# Nanobody substitutions against high-potential iron-sulfur protein

The target is high-potential iron-sulfur protein from Pseudomonadota: MVSRRNFVKLAAVSASVPLLGQVSLSASAAEKVPADDPAALSLKYVEVASDATRTDKGGVAGADQICGNCRFYADSDTPDWGGCVLFQNRLVAKGGWCVGWVPAT

The starting nanobody, numbered sequentially along its chain: EVQLQESGGGLVQAGGSLRLSCAASGSISGPYIFGWYRQAPGKQREVVAVIFSDGTTNYVDSVKGRFTISRDNAKNTVYLQMNSLKPEDTAVYYCNVGELEEGDKDEWGKGTLVTVSS

Here is the predicted structure of the unmutated complex.
Amino acid sequence: MVSRRNFVKLAAVSASVPLLGQVSLSASAAEKVPADDPAALSLKYVEVASDATRTDKGGVAGADQICGNCRFYADSDTPDWGGCVLFQNRLVAKGGWCVGWVPAT
Amino acid sequence: EVQLQESGGGLVQAGGSLRLSCAASGSISGPYIFGWYRQAPGKQREVVAVIFSDGTTNYVDSVKGRFTISRDNAKNTVYLQMNSLKPEDTAVYYCNVGELEEGDKDEWGKGTLVTVSS
Repeated sequence: MVSRRNFVKLAAVSASVPLLGQVSLSASAAEKVPADDPAALSLKYVEVASDATRTDKGGVAGADQICGNCRFYADSDTPDWGGCVLFQNRLVAKGGWCVGWVPAT
Repeated sequence: EVQLQESGGGLVQAGGSLRLSCAASGSISGPYIFGWYRQAPGKQREVVAVIFSDGTTNYVDSVKGRFTISRDNAKNTVYLQMNSLKPEDTAVYYCNVGELEEGDKDEWGKGTLVTVSS
């Protein structure tokens, strides 16, 4: 049985996976935006874009607007979640939406 | 119609400060968001800071604590105070205003060059 101190250092990885592979794990420190967050309520943020009424904007049909194609969205190490500058870089759902949506291009 | 004109760019040594100005002509009804963006050579334009019509501000992590966005409603002008400048802050800086919620208004300034020398 591997000691608990050695386990914490290596955490279910082979010995050939050194500290450099751990750098990407620290990028997941950002919190998800809670549904009751004051900014989320102010911007009418939803985690599922179809829960919102979305009108056409910037040449993009409302039904096509999601956080994932928004100007303020950046991919993260968390699948299907990304940072949004309108929420202090906290994570929003890639398939979500808010009234601050503008096309990336 | 709103038109935007940036000023205040220039050459500054690392650790220095600059204040960018974005003068807006015309008016926007309803909620809006002003933003400063920057584009370094060969890179995509990225958001730097935004200020909402209610005064709320947000920043990208790389500029937090160094840059401050503000608005003077009497002058219809948005500012970006840039302190502790680094060579990686070198870019053309653009001002933008867009309507929140409904609308297609998305107006850009022509940009102002900031060069930070090491």

All structures and changes in binding described here are computed predictions, not measurements.

## E101P and G103M

What do E101P and G103M do in the nanobody's CDR3?

Result: The mutant ranks lower than the starting design, which remains the template. It has no reliable pose. E101 had formed backbone hydrogen bonds with target K57 and V99, while G103 only grazed K57. Proline lacks an amide hydrogen and restricts the backbone, so it may disrupt that pairing.

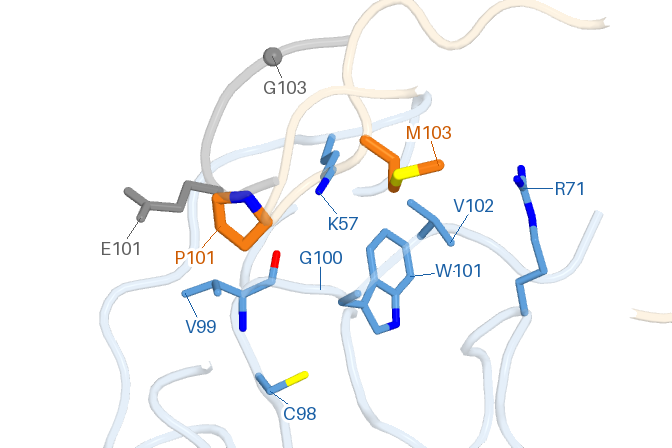
E101P and G103M laid onto the template's pose, with old side chains gray, new ones orange and target residues, including K57 and V99, blue. Only one of the repeated predictions is pictured each time, with dashes for its possible hydrogen bonds; the text goes by what most predictions agree on, which may be fewer bonds.

## I33D and D104N

How does I33D in CDR1 fare with D104N in CDR3?

Result: The pair is computed to be unfavorable and is dropped. I33 lay at the edge of target F72 and L86, and D104 hydrogen-bonded to the backbone of target G58. No dependable pose emerges, but a charge beside hydrophobic residues and a weaker acceptor for G58 are both plausible costs.

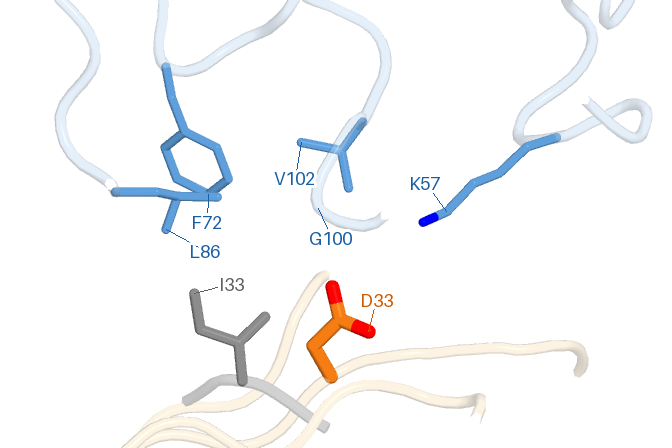
I33D near target F72 and L86.

## E99H and L100Y

What follows from E99H and L100Y in CDR3?

Result: The ranking is essentially unchanged, and the template stays. Y100 packs against target L43, V99 and G100, where leucine made only glancing contacts. H99, however, loses the backbone hydrogen bond from E99 to target K57. The gain and loss may cancel.

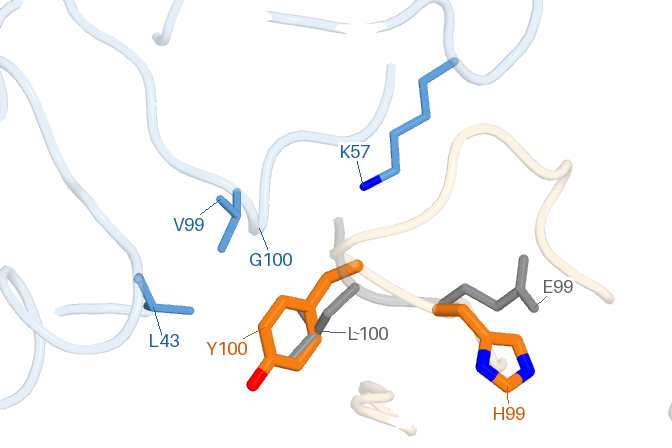
E99H and L100Y with target L43, K57, V99 and G100.

## N96E and L100I

How do N96E and L100I compare with the template?

Result: This mutant is a poorer predicted binder and is set aside. In CDR3, N96 had hydrogen-bonded to target R71, and L100 had brushed target K57, V99 and G100. Glutamate could in principle pair with arginine, but without a credible pose the cause stays open.

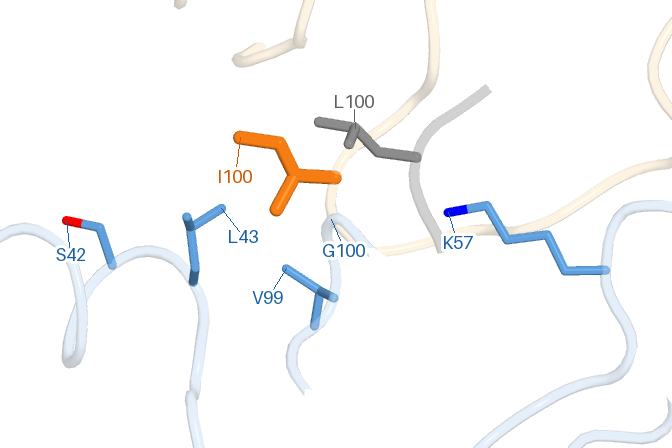
L100I near target L43, K57, V99 and G100.

## N96Y and E102Q

What happens with N96Y and E102Q?

Result: The mutant ranks lower and is not kept. The template's N96 bonds to target R71, and its E102 rests against target T55. The new pose is uncertain, though tyrosine may be too bulky to fill asparagine's role.

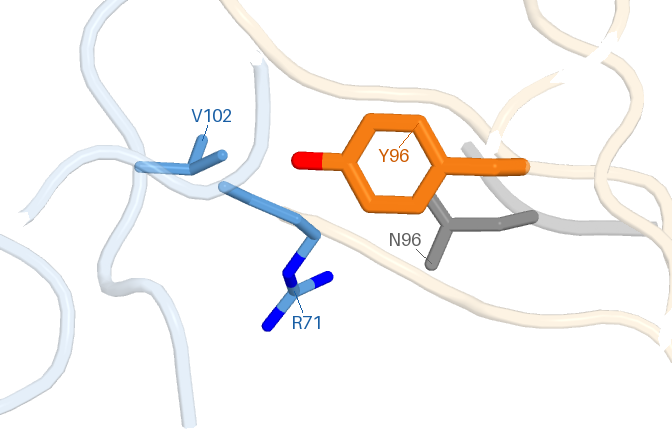
N96Y near target R71 and V102.

## N58D and Y59M

What is the effect of N58D and Y59M in CDR2?

Result: They are computed to be unfavorable, so the template stands. N58 had packed against target V85, L86 and Q88, hydrogen-bonding to the last two, and the Y59 backbone had bonded to target N89. No convincing pose remains. Aspartate lacks asparagine's side-chain donor, which this loop may need.

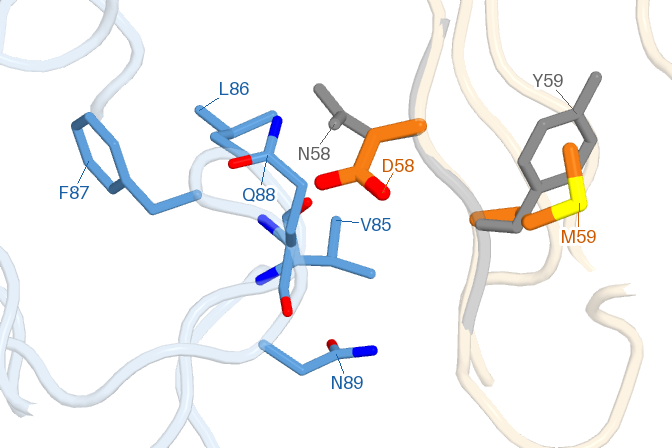
N58D and Y59M laid onto the template's pose beside target V85, L86, Q88 and N89.

## N96G and D104S

Where do N96G and D104S place the design?

Result: It ranks below the template and is discarded. Glycine removes the side chain that bonded to target R71, and serine shortens the one that reached the target G58 backbone. Either might loosen CDR3, but the pose is too uncertain to tell.

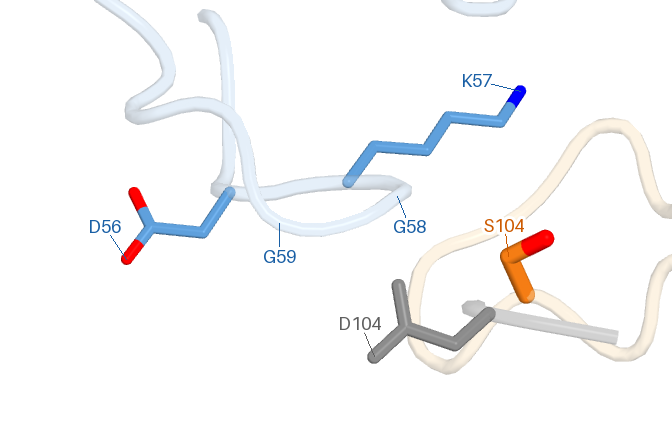
D104S laid onto the template's pose near target K57 and G58.

## G98H and G103Y

What comes of G98H and G103Y in CDR3?

Result: The mutant is a far better predicted binder and becomes the template. Neither glycine offered much contact. H98 now packs against target F72 and V102, while Y103 lies against target K57, G58, V102 and P103. The rings probably cover surface that was left bare, although their separate contributions are unknown.

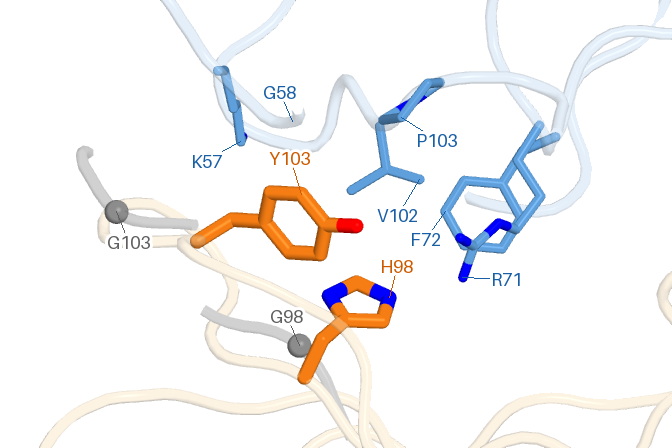
G98H and G103Y with target K57, G58, F72, V102 and P103.

## N96Y and Y103L

How does this template respond to N96Y and Y103L?

Result: The pair is computed to be strongly unfavorable and is dropped, with no reliable pose. N96 only grazed target R71 in this template, whereas Y103 covered four target residues. Losing the flat ring may matter, but N96Y also appeared in an earlier lower-ranked mutant.

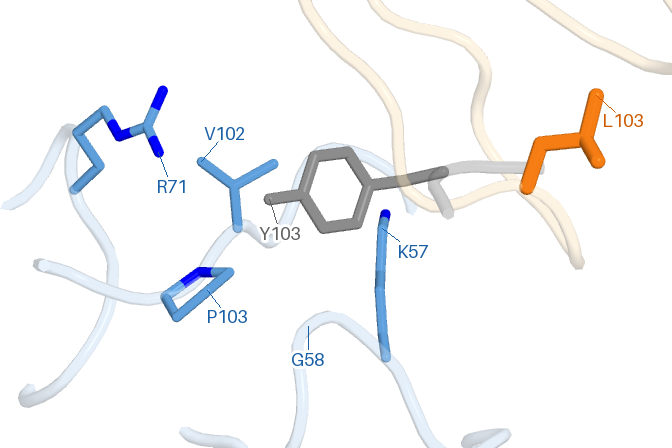
Y103L near target K57, G58, V102 and P103.

## F52Y and N96D

What about F52Y in CDR2 with N96D in CDR3?

Result: The mutant ranks lower, leaving the template in place. Y52 scarcely reaches target L86, against which F52 packed. D96 gains a salt bridge to target R71, and the nanobody's Y103 and W108 also engage that arginine, but D106 loses its own bridge. The charge pair is thus relocated, which may not offset the weaker packing.

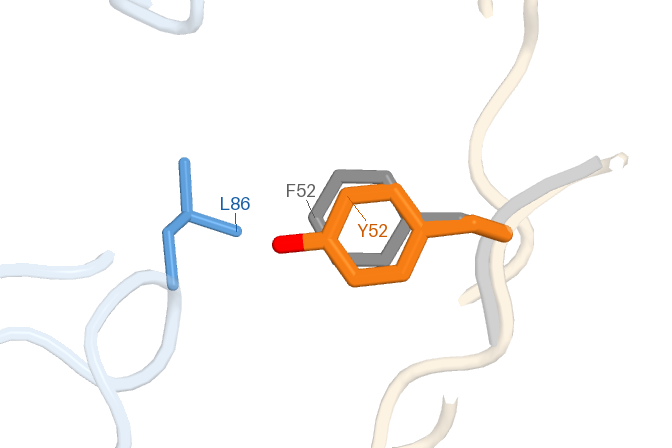
F52Y beside target L86.

## N58L and Y103M

How do N58L and Y103M fare?

Result: This is a much poorer predicted binder and is not carried forward. L58 packs against target L86 and Q88 but cannot make asparagine's hydrogen bonds to target V85 and Q88. M103 merely brushes target K57, giving up tyrosine's broad contact. Both losses probably contribute.

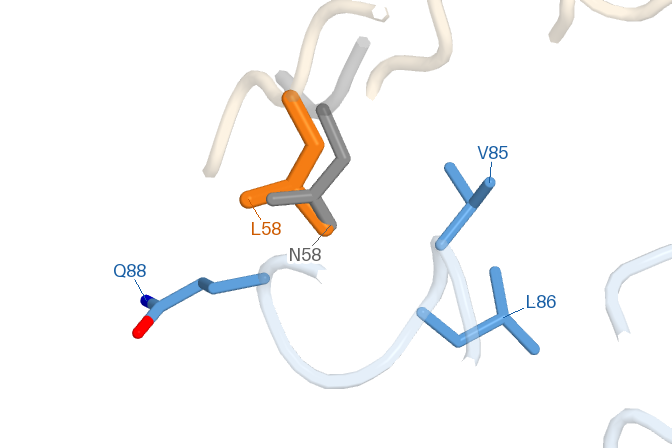
N58L with target V85, L86 and Q88.

## D54S and E101G

What do D54S in CDR2 and E101G in CDR3 do?

Result: The mutant ranks higher and is the new template. Position 54 has no lasting target contact before or after. E101 in the outgoing template only packed against target V99, whereas G101 restores the backbone hydrogen bonds to target K57 and V99.

The nanobody's I33, V50 and F52 gain packing on target L86, V85 and L43, respectively, while L100 and Y103 give up some contacts. Glycine may let the loop settle, though removing two negative charges could also matter.

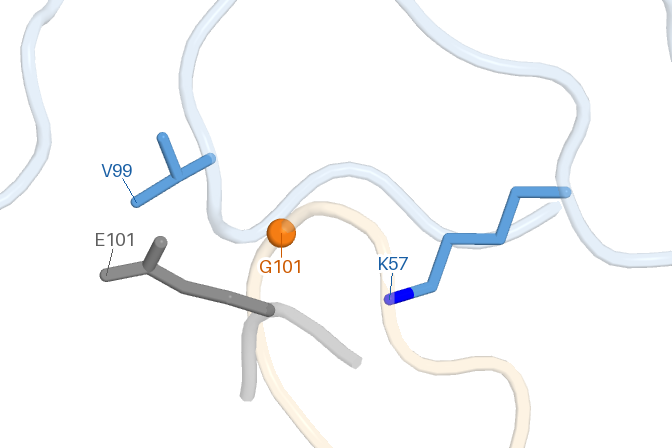
E101G beside target K57 and V99.

## Y59L and G101A

What changes with Y59L in CDR2 and G101A in CDR3?

Result: The combination is computed to be unfavorable and is set aside. L59 keeps the backbone bond to target N89. A101 loses both of glycine's bonds to target K57 and V99, and the nanobody's E99 also releases K57. This suggests a sensitive loop shape, although glutamate at 101 made those bonds in the starting design.

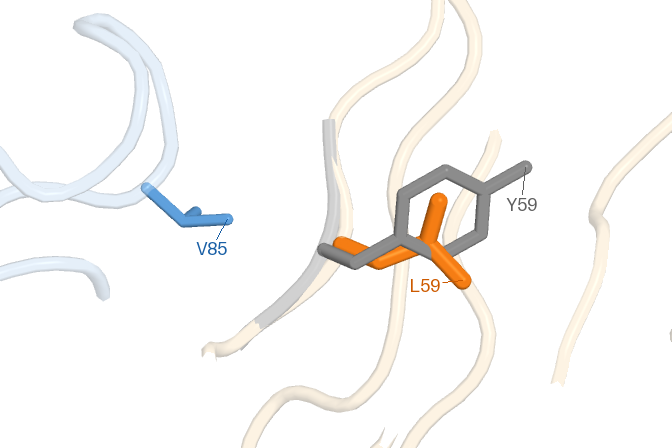
Y59L near target V85.

## E99D and L100F

How does CDR3 respond to E99D and L100F?

Result: The mutant ranks far lower and is dropped. F100 packs against target G100 and V102, more firmly than leucine touched the target. However, the backbone bonds from positions 99 and 101 to target K57 disappear, as does H98's contact with target F72. The added packing apparently cannot compensate.

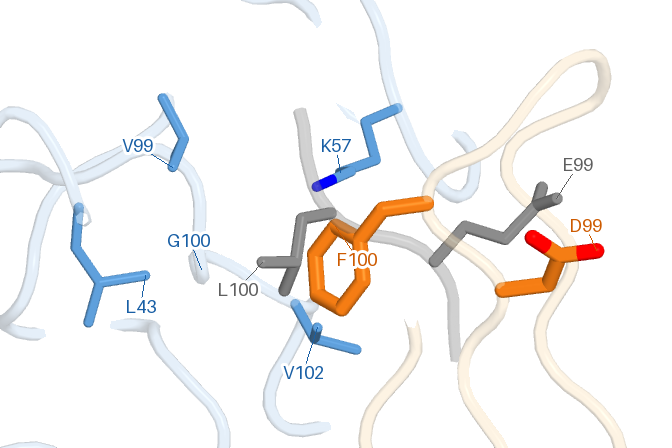
E99D and L100F with target K57, V99, G100 and V102.

## Y59N and E99D

What happens when Y59N accompanies E99D?

Result: The mutant is a poorer predicted binder, and the template is retained. N59 preserves the backbone bond to target N89. Again, positions 99 and 101 release target K57 and H98 leaves target F72, while Y37 replaces N96 in bonding to target R71. The repeated losses suggest that the shorter aspartate unsettles CDR3.

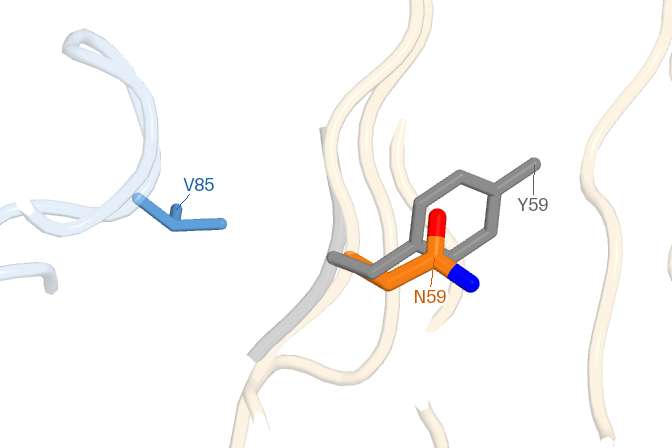
Y59N near target V85.

## H98V and G101D

What is the effect of H98V and G101D in CDR3?

Result: They are computed to be highly unfavorable and are not kept. V98 still meets target V102 but misses target F72, perhaps for lack of reach. D101 loses glycine's backbone bonds to target K57 and V99, and E99 loses its bond to K57 too.

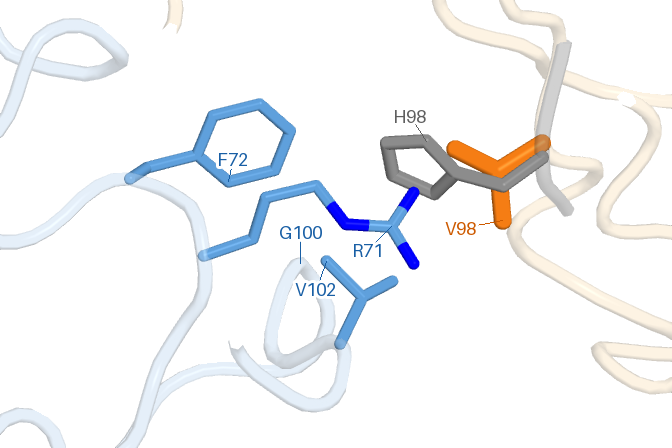
H98V near target F72 and V102.

## F52W and E102F

How do F52W in CDR2 and E102F in CDR3 compare with the template?

Result: The mutant ranks much lower and is discarded. W52 retains packing on target L43 and L86, but nearby N58 loses its bond to the L86 backbone and its packing on target Q88. The larger ring may displace CDR2. F102 also gives up glutamate's contact with target T55.

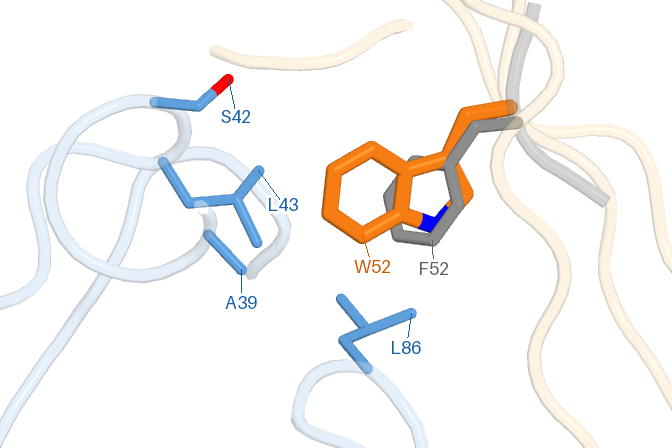
F52W with target L43 and L86.

## F52Y and Y59L

What follows from F52Y and Y59L in CDR2?

Result: This is a far poorer predicted binder, so the template stays. Y52 keeps the packing on target L43 and L86 and adds a hydrogen bond to the L86 backbone. L59 still bonds to target N89. The nanobody's E99 loses its bond to target K57, but these contacts do not explain so large a drop.

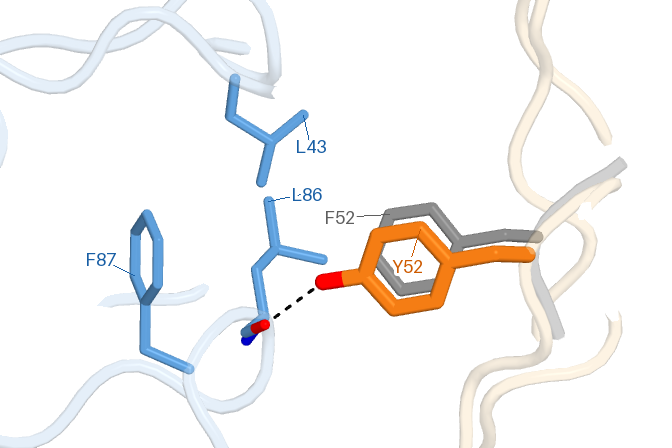
F52Y with target L43, L86 and F87.

## D104E and D106L

Where do D104E and D106L in CDR3 leave the design?

Result: It ranks far below the template and is dropped. D104 had packed against target K57 and bonded to the target G58 backbone, while D106 formed a salt bridge with target R71. No trustworthy pose remains. Leucine cannot form that bridge, and the longer glutamate may fit poorly beside G58.

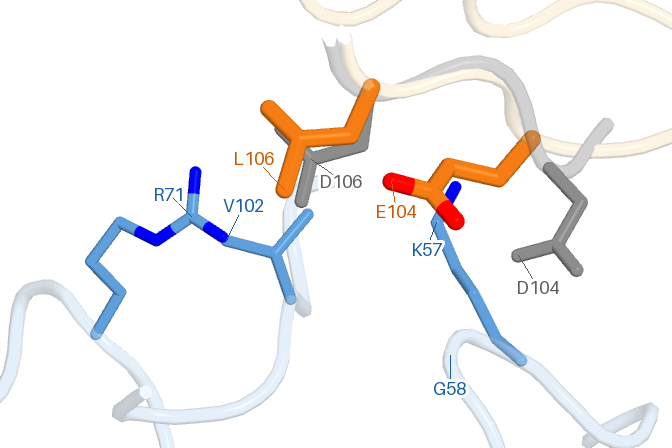
D104E and D106L laid onto the template's pose near target K57, G58 and R71.

## The final design

The best design carries D54S, G98H, E101G and G103Y: EVQLQESGGGLVQAGGSLRLSCAASGSISGPYIFGWYRQAPGKQREVVAVIFSSGTTNYVDSVKGRFTISRDNAKNTVYLQMNSLKPEDTAVYYCNVHELGEYDKDEWGKGTLVTVSS

It is a far better predicted binder than the start, with a confidently modelled interface.

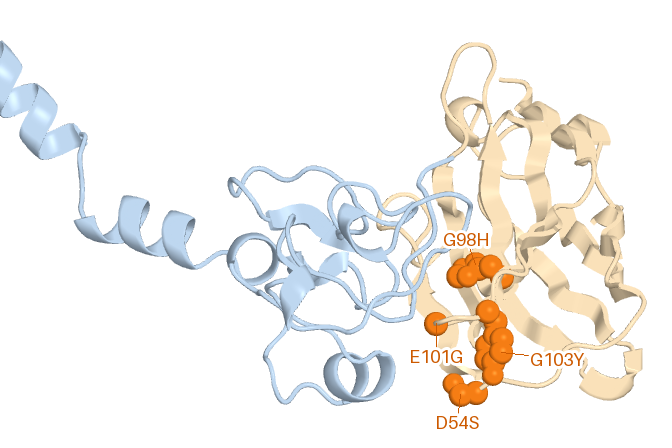
The final complex, with the target pale blue, the nanobody pale orange and side chains that differ from the start as orange spheres.

## What this target wants

Because substitutions came in pairs, preferences at single positions are inferences. The predictions favor hydrophobic side chains at nanobody I33, V47, V50 and F52, covering target L43, F72, V85 and L86. They also favor an amide at N58 for bonding to the target V85 and L86 backbone. Nanobody Y59 and D61 hold target N89.

In CDR3, the predictions favor rings at 98 and 103. H98 covers target F72 and V102, while Y103, which first packed broadly, bonds through its backbone to target K57 in the final model. E99 and G101 support backbone bonds to K57, with G101 also pairing with target V99. Short polar or acidic side chains suit the remaining anchors: D104 for target G58, and N96 and D106 for target R71, against which the nanobody's Y37 and W108 pack.

The predictions argue against enlarging F52, shortening E99, replacing N58, N96 or the two aspartate anchors, giving up either ring, or placing proline, alanine or aspartate at 101. Extra contacts appear to help most when the existing backbone bonds and hydrophobic packing are preserved or restored.